# Side-chain edits at a nanobody interface with a C40 family peptidase

## The starting design

The target is a C40 family peptidase from Nonomuraea maritima, possibly a single domain of the protein, and the binder is a 116-residue nanobody. Every structure and every effect on binding described here is a computational prediction, not a measurement.

Target sequence: MARAAVEMIGVPYSWGGGGVRGPGFGIGKGARTWGFDCSGLAEYAWARAGAEIGTTTHEQWRSGVRVPKEHVQPGDLVFYDSNPKSRGPEHVGIALDTARIVHAPHTGEVVRIEALERRTLMGVVRPTGRATDLTRG

Starting nanobody: EVQLQASGGGLVQAGGSLRLSCAASRSISDFRYTGWYRQAPGKQRELVASIKSNGFTYYPDSVKGRFAISRDNAENTVYLQMNSLKPEDTAVYYCNTLTRSLEEFWGQGTQVTVSS

Co-folded model of the target and the binder:
């Protein structure tokens, strides 16, 4: 998970972009950018490890067990909520260690490493999903 | 340890051009990523160009078509060519790199001032 996300460092942020198969064109502002949004990068990283975690931050928030910040391991999903009146997280990153994440931050940036700890930190989830068998046809 | 030296800034009239250089203390082939960022007073630092080890480049819309990033492995230098400069491009420009071992290094800034 974490290694797959690290390999994507430098790939542009694309609103609505990317997923299980890698970077992709997004929508709106992302329509002409081949890249990832935050949840698309997380989905890609965990698909490379054989897990299905969902396509949105809300789905990914529910993809596994809560992890105390002190027990974060590489690959854990780290969620942020900058608007406490809204339901659920607005951003997700992939932990490298207890101090750093790799994420697709916003339009105009690229996948990069940043600090895990922020005022908006909502929580950490370790996915428990299973690999999806892709049916032919 | 990597040291980055950014240079080439200065005062230029609107519509003019400058080329910034980011000279590295070791081989730039060790860099997974090199980026140029800028920061104007009172604003957040923003990416203006990046190049990955495989040669892929990225530019945000604010500079796309006007700025070009390139590298010269023999000189261990990454360049930012800035054309059609506008007063809004006035900022301190920084280069940064991420090594293959995931260590991030920043150069000192070089001032670019674009007069109207």
């Amino acid at each position: 998970m974490a290694r797959a996300a690290v390999e994507m460092i430098g790939v542009p942020y694309s609103w609505g972009g990317g997923g299980v198969r890698g970077p992709g064109f997004g929508i709106g502002k992302g329509a002409r950018t081949w890249g990832f949004d935050c949840s698309g990068l997380a989905e890609y990283a965990w698909a490379r490890a054989g897990a299905e975690i969902g396509t949105t931050t809300h789905e990914q928030w529910r993809s596994g067990v809560r992890v105390p910040k002190e027990h974060v391991q590489p690959g854990d999903l780290v969620f942020y909520d900058s608007n406490p009146k809204s339901r659920g997280p607005e951003h997700v990153g992939i932990a490298l260690d207890t101090a750093r994440i790799v994420h697709a931050p916003h339009t105009g940036e690229v996948v990069r490493i940043e600090a895990l700890e922020r005022r908006t930190l909502m929580g950490v989830v370790r996915p428990t999903g299973r690999a999806t068998d892709l049916t032919r046809g | 340890e990597v040291q980055l030296q950014a240079s080439g800034g200065g005062l230029v009239q609107a519509g003019g051009s400058l080329r910034l250089s980011c000279a590295a203390s070791r081989s730039i082939s060790d860099f997974r990523y090199t980026g140029w960022y800028r920061q104007a007073p009172g604003k957040q630092r923003e990416l203006v160009a990046s190049i990955k080890s495989n040669g892929f480049t990225y530019y945000p819309d604010s500079v796309k078509g006007r700025f070009a990033i390139s590298r010269d492995n023999a000189e261990n230098t990454v360049y930012l060519q800035m054309n059609s400069l506008k007063p809004e491009d006035t900022a301190v420009y920084y280069c940064n790199t991420l090594t293959r071992s995931l260590e991030e290094f920043w150069g000192q800034g070089t001032q670019v001032t674009v007069s109207s």

Residues are numbered sequentially along each chain, not by an antibody scheme. Edits are always in the nanobody, and each is made on the running best, initially the starting design.

The nanobody covers target V6 on a helix, a loop spanning target I9 to P12, and the stretch from target G108 to I113, which runs from a loop into a strand. In CDR1, Y33 lies against target G10 and V110. In CDR2, K52 hydrogen-bonds to the backbone of target I9, while F56 and Y58 rest on target P12. CDR3 sets L98 and L102 against a hydrophobic patch formed by target V6, I9 and I113, and E104 makes a salt bridge with target R112.

The framework also takes part. Y37 hydrogen-bonds to target R112, with the like-charged R45 nearby. L47 contacts target E109 and V110, and D61 forms a salt bridge with target R32.

## The hydrophobic patch and its surroundings

The first design carries L102Y. The original leucine packs against target V6 and I113, and its backbone hydrogen-bonds to target R100. The edit is predicted to destabilize the complex severely, and no reliable pose emerges. A long, rigid phenol probably fits poorly in a space that accommodates leucine. The starting design remains the running best.

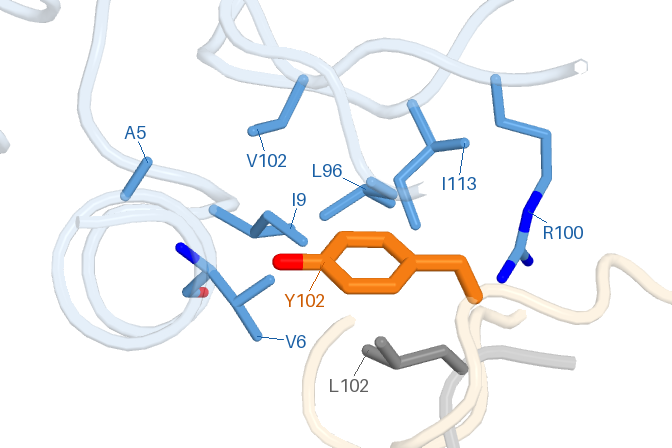
L102Y overlaid on the earlier pose near target V6, I9, R100 and I113, with the old side chain gray, the new one orange and target residues blue. In every panel, a dashed line is a polar contact in that particular model; the text follows the consensus of the predictions, so the two can differ.

S50N changes a CDR2 serine that only grazes target V110. Predicted affinity decreases, and serine stays. The asparagine brushes target G10 as well as V110 but forms no hydrogen bond with the target. It may be bringing a larger polar group into the interface without supplying a partner for it.

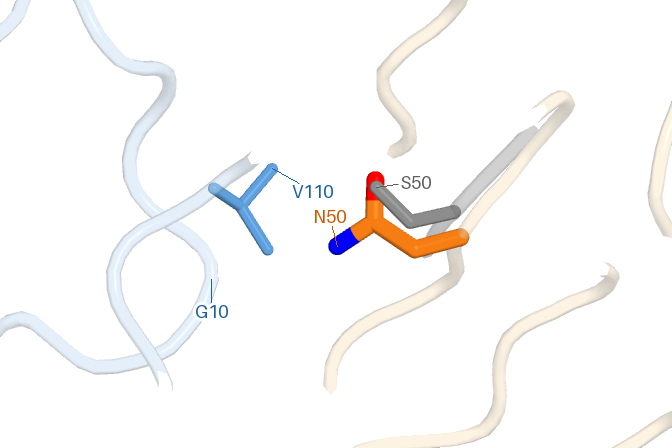
S50N beside target G10 and V110.

L98D replaces the CDR3 leucine that lies against target I9 and I113. This design is predicted to bind far worse and is set aside. Its pose is too uncertain to assign contacts, but the likely cost is chemical: a carboxylate must shed water to sit against isoleucines, which offer no compensating charge.

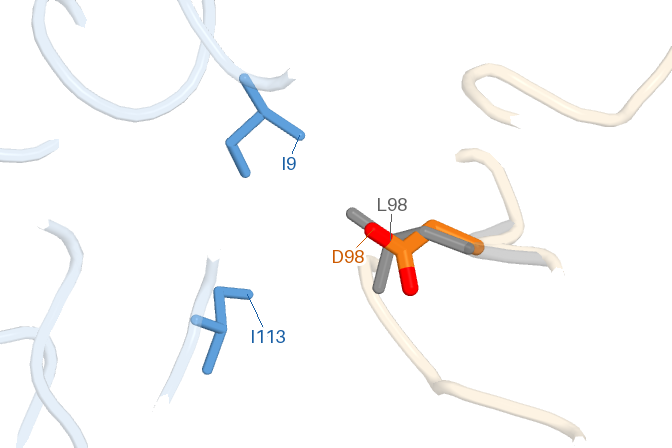
L98D overlaid on the earlier pose, next to target I9 and I113.

The next design combines R32Y in CDR1 with S50A. The nanobody's R32 makes only glancing contact with target V6, as S50 does with target V110. The predicted effect is strongly negative, so neither edit is kept. No dependable pose is obtained, and the loss cannot be assigned to either edit. The faint original contacts do not explain its size.

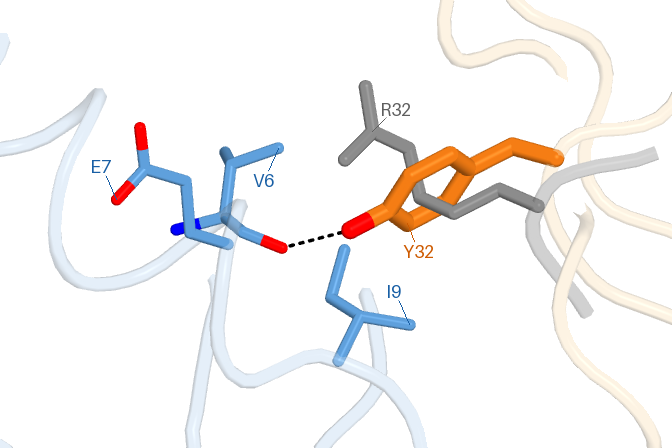
R32Y with target V6, E7 and I9.

## CDR1 and CDR2 along the target's I9–P12 loop

Y33W and F56M are made together. Y33 rests on target G10 and V110, and F56 on target P12. The pair is predicted to improve binding and becomes the running best. W33 keeps the tyrosine's contacts and extends to target I9, while M56 lies against target V11 instead of P12. The nanobody's R45 also no longer sits close to target R112. Broader coverage by the indole, a better fit for the flexible methionine and reduced charge repulsion could each contribute, and this design alone cannot separate them.

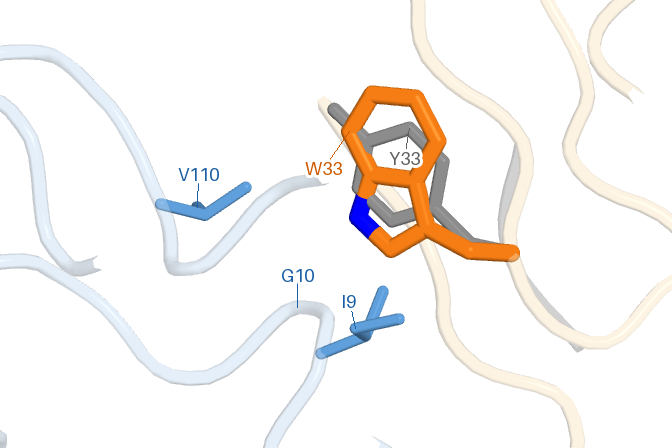
Y33W with target I9, G10 and V110.

N54D alters a CDR2 residue that has no persistent contact with the target. Predicted affinity increases, and the edit joins Y33W and F56M in the running best. The aspartate makes no persistent contact either, and W33 loses its packing against target G10, so the contacts do not account for the gain. An effect on loop conformation or longer-range electrostatics is possible.

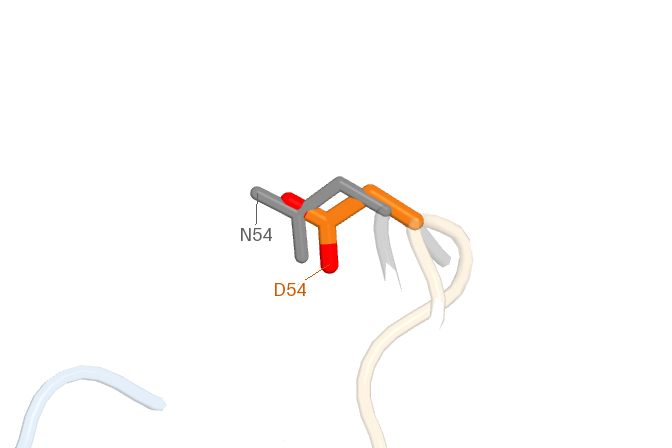
N54D, with no target residue near enough to be drawn.

Another design pairs R32F with M56F, which restores the original phenylalanine. In the running best, the nanobody's R32 skims target V6, and M56 no longer holds a steady contact. Predicted binding is essentially unchanged, and the running best stands. F32 packs against target E7 and I9, and F56 returns to target P12. W33 regains target G10, while K52 adds packing on target I9 and a hydrogen bond to the backbone of target E7. A more extensive set of contacts thus need not raise predicted affinity, although opposing effects of the two edits could be cancelling.

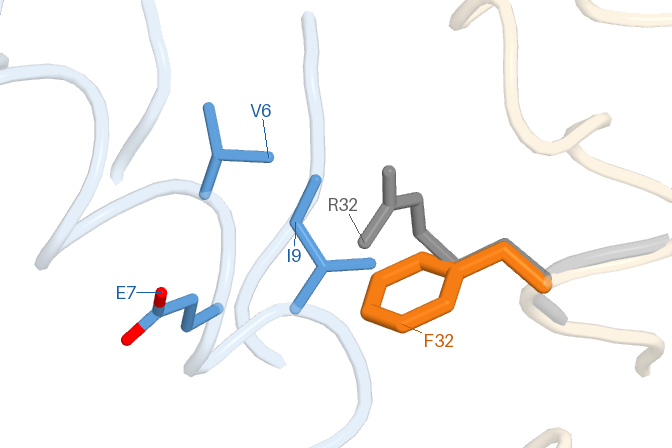
R32F alongside target V6, E7 and I9.

## CDR3 at target V6, R112 and I113

E104R reverses the charge of the residue that forms a salt bridge with target R112. It is predicted to impair binding greatly and is not retained. The design has no well-defined pose. The simplest inference is that the edit both removes an attraction and places a positive charge beside the target's arginine.

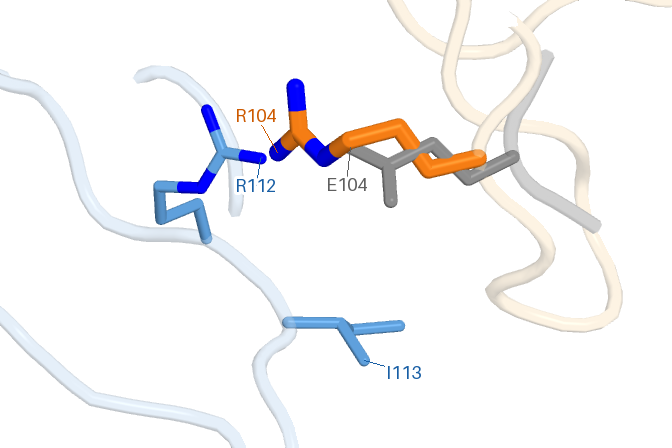
E104R overlaid on the earlier pose, near target R112 and I113.

N96S and L102V shorten two CDR3 side chains at once. N96 lightly contacts target R112, while L102 sits against target V6 and I113 with its backbone bonded to target R100. Predicted affinity falls sharply, and both edits are dropped. The pose is again unreliable. Lost hydrophobic packing at position 102 is a plausible cause, but the pairing leaves the share of each edit open.

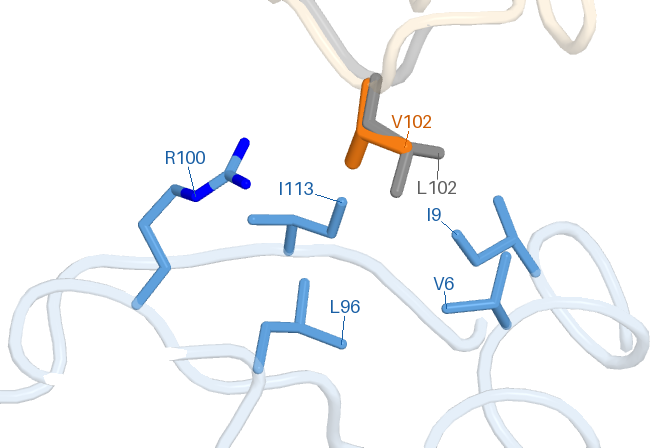
L102V overlaid on the earlier pose, among target V6, I9, L96, R100 and I113.

L102V is then made alone, changing the same leucine at target V6 and I113 while N96 stays in place. The nanobody is predicted to bind much worse, and the running best keeps leucine. Valine preserves the backbone hydrogen bond to target R100 but loses the packing on both hydrophobic residues. W33 gains contact with target I9 and G10, which does not compensate. The shorter side chain apparently cannot reach the patch. This edit is sufficient for a large predicted loss, so the effect of N96S remains unknown.

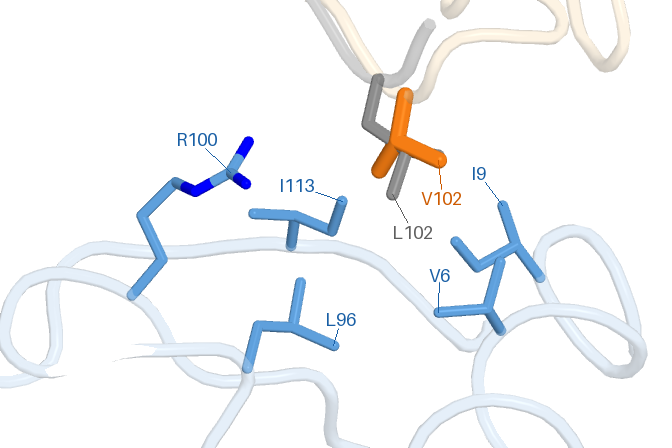
L102V with target V6, I9, L96, R100 and I113.

## Positions 33 and 52 near target G10

W33Y restores the starting residue at a position where tryptophan, in the running best, packs against target V110. The predicted effect is negative, and W33 is retained. Tyrosine contacts both target G10 and V110, so the number of neighbors does not explain the result. The larger indole may cover the nonpolar surface more effectively. Because this reversion isolates position 33, it supports a contribution from Y33W to the earlier paired gain, while leaving that of F56M unresolved.

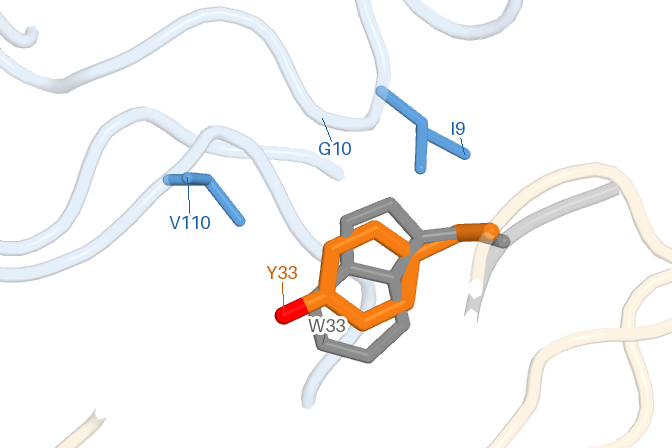
W33Y next to target I9, G10 and V110.

K52F replaces the lysine that lies along target G10 and hydrogen-bonds to the backbone of target I9. The edit is predicted to destabilize the complex markedly and is not carried forward. No trustworthy pose results. Lysine offers a slender chain with a hydrogen-bond donor at its tip, well suited to an exposed backbone carbonyl. Phenylalanine has no such donor and may also crowd the loop.

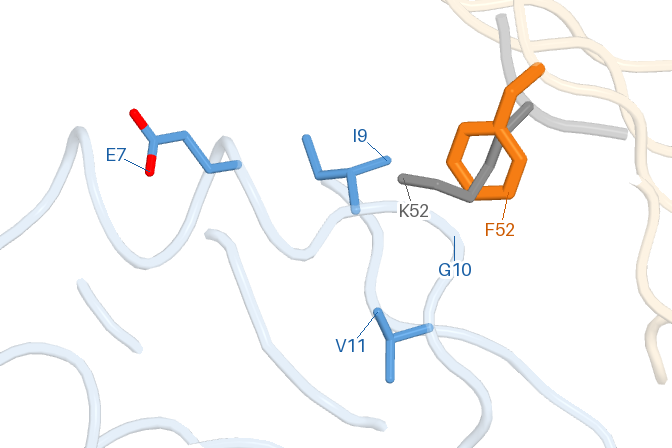
K52F with target E7, I9, G10 and V11.

## CDR3 and the target strand bearing R112 and I113

E104Y puts a neutral aromatic residue in place of the glutamate paired with target R112. The design is predicted to bind better and becomes the running best, carrying W33, D54 and M56 with it. Y104 packs against target R112 and I113 and hydrogen-bonds to the backbone of target I113. These interactions appear to outweigh the salt bridge, which may be worth little if exposed to water. Together with E104R, this suggests that the position does not need a negative charge but tolerates a positive one poorly.

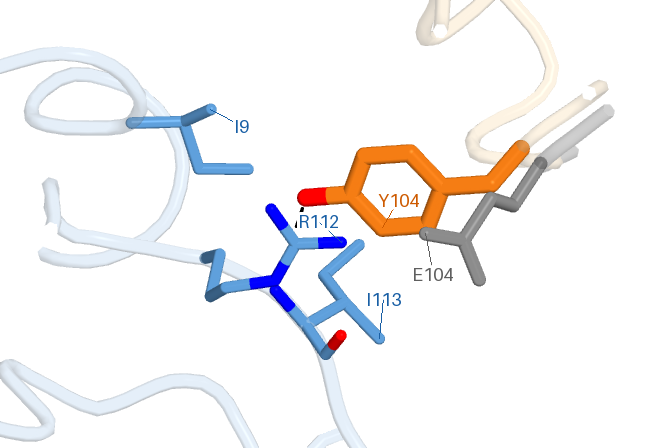
E104Y with target I9, R112 and I113.

N96M changes the asparagine that makes marginal contact with target R112. Predicted affinity decreases steeply, and N96 stays. The design yields no settled pose, and so slight a contact does not explain the loss. The asparagine may support the base of CDR3, or methionine may crowd the space around the target's arginine.

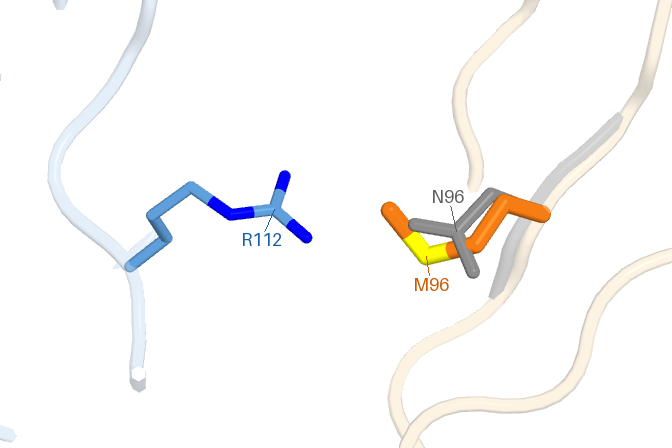
N96M overlaid on the earlier pose, beside target R112.

Y58I and Y104H replace tyrosines in different loops. Y58 rests on target P12 and V110, while Y104 contacts target R112 and I113 and bonds to the latter's backbone. The combination is predicted to impair binding severely and is discarded. No pose can be assigned with confidence. Both replacements are smaller and lack the phenolic hydroxyl, so either could weaken its part of the interface, but their effects are not separable.

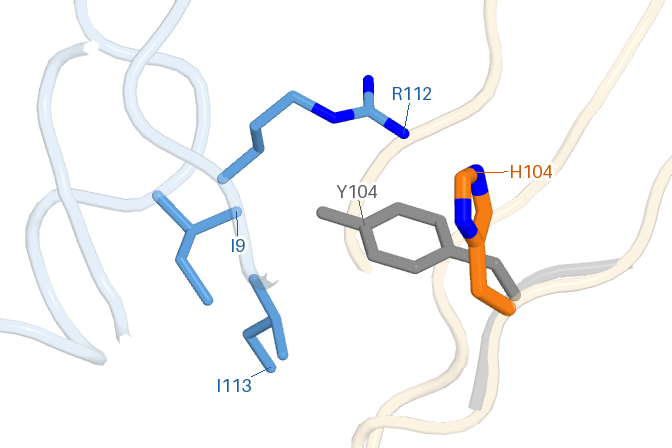
Y104H overlaid on the earlier pose, near target I9, R112 and I113.

L98I and L102F exchange the CDR3 leucines for other hydrophobic residues. In the running best, L98 packs against target I9, and L102 against target V6 and I113, with its backbone bond to target R100. The predicted effect is large and negative, leaving the running best unchanged. I98 only brushes target I9. F102 contacts target V6, I9 and I113, but the bond to target R100 disappears. Y37 also loses its hydrogen bond to target R112, and Y58 its packing on target V110. Altered side-chain shapes may be shifting the whole nanobody, although neither edit can be singled out.

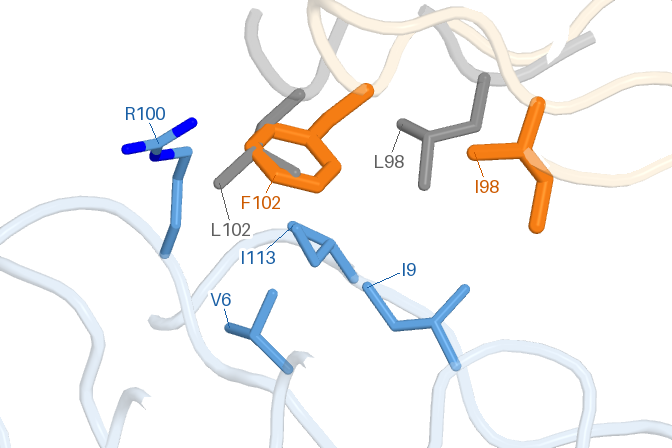
L102F and L98I with target V6, I9, R100 and I113.

## The resulting interface

The best design overall carries Y33W, N54D, F56M and E104Y. It is predicted to bind far better than the starting design, and its interface is modelled with confidence.

Final nanobody: EVQLQASGGGLVQAGGSLRLSCAASRSISDFRWTGWYRQAPGKQRELVASIKSDGMTYYPDSVKGRFAISRDNAENTVYLQMNSLKPEDTAVYYCNTLTRSLEYFWGQGTQVTVSS

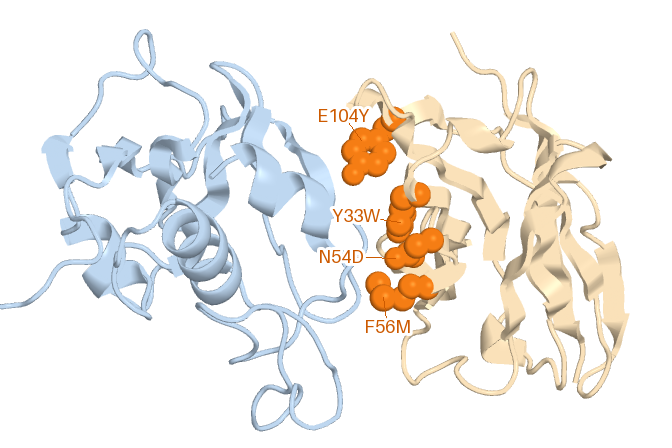
The whole final complex, with the target pale blue, the nanobody pale orange and side chains that differ from the start shown as orange spheres.

On the target's hydrophobic patch, the predictions favor leucine at nanobody positions 98 and 102. L98 covers target I9, while L102 reaches target V6 and I113 and holds a backbone hydrogen bond to target R100. Shape appears to matter as well as hydrophobicity, since every design with a shorter or aromatic residue at 102 has much lower predicted affinity. Beside target R112 and I113, position 104 favors tyrosine, which combines packing with a hydrogen bond to the target backbone.

Along the target's I9–P12 loop, the predictions favor tryptophan at 33, against target G10 and V110, and lysine at 52, bonded to the backbone of target I9. Y58 covers target P12 and V110, and the framework residues Y37 and L47 meet target E109, with Y37 also bonding to target R112. None of these last three is edited in isolation. Aspartate is favored at 54 for reasons the contacts do not reveal, and methionine at 56, against target V11, is compatible but has no demonstrated benefit of its own.

The predictions argue against a negative charge at 98, a positive charge at 104 and phenylalanine at 52. They also favor keeping S50 and N96 over the larger side chains tried there, even though both residues make little contact with the target.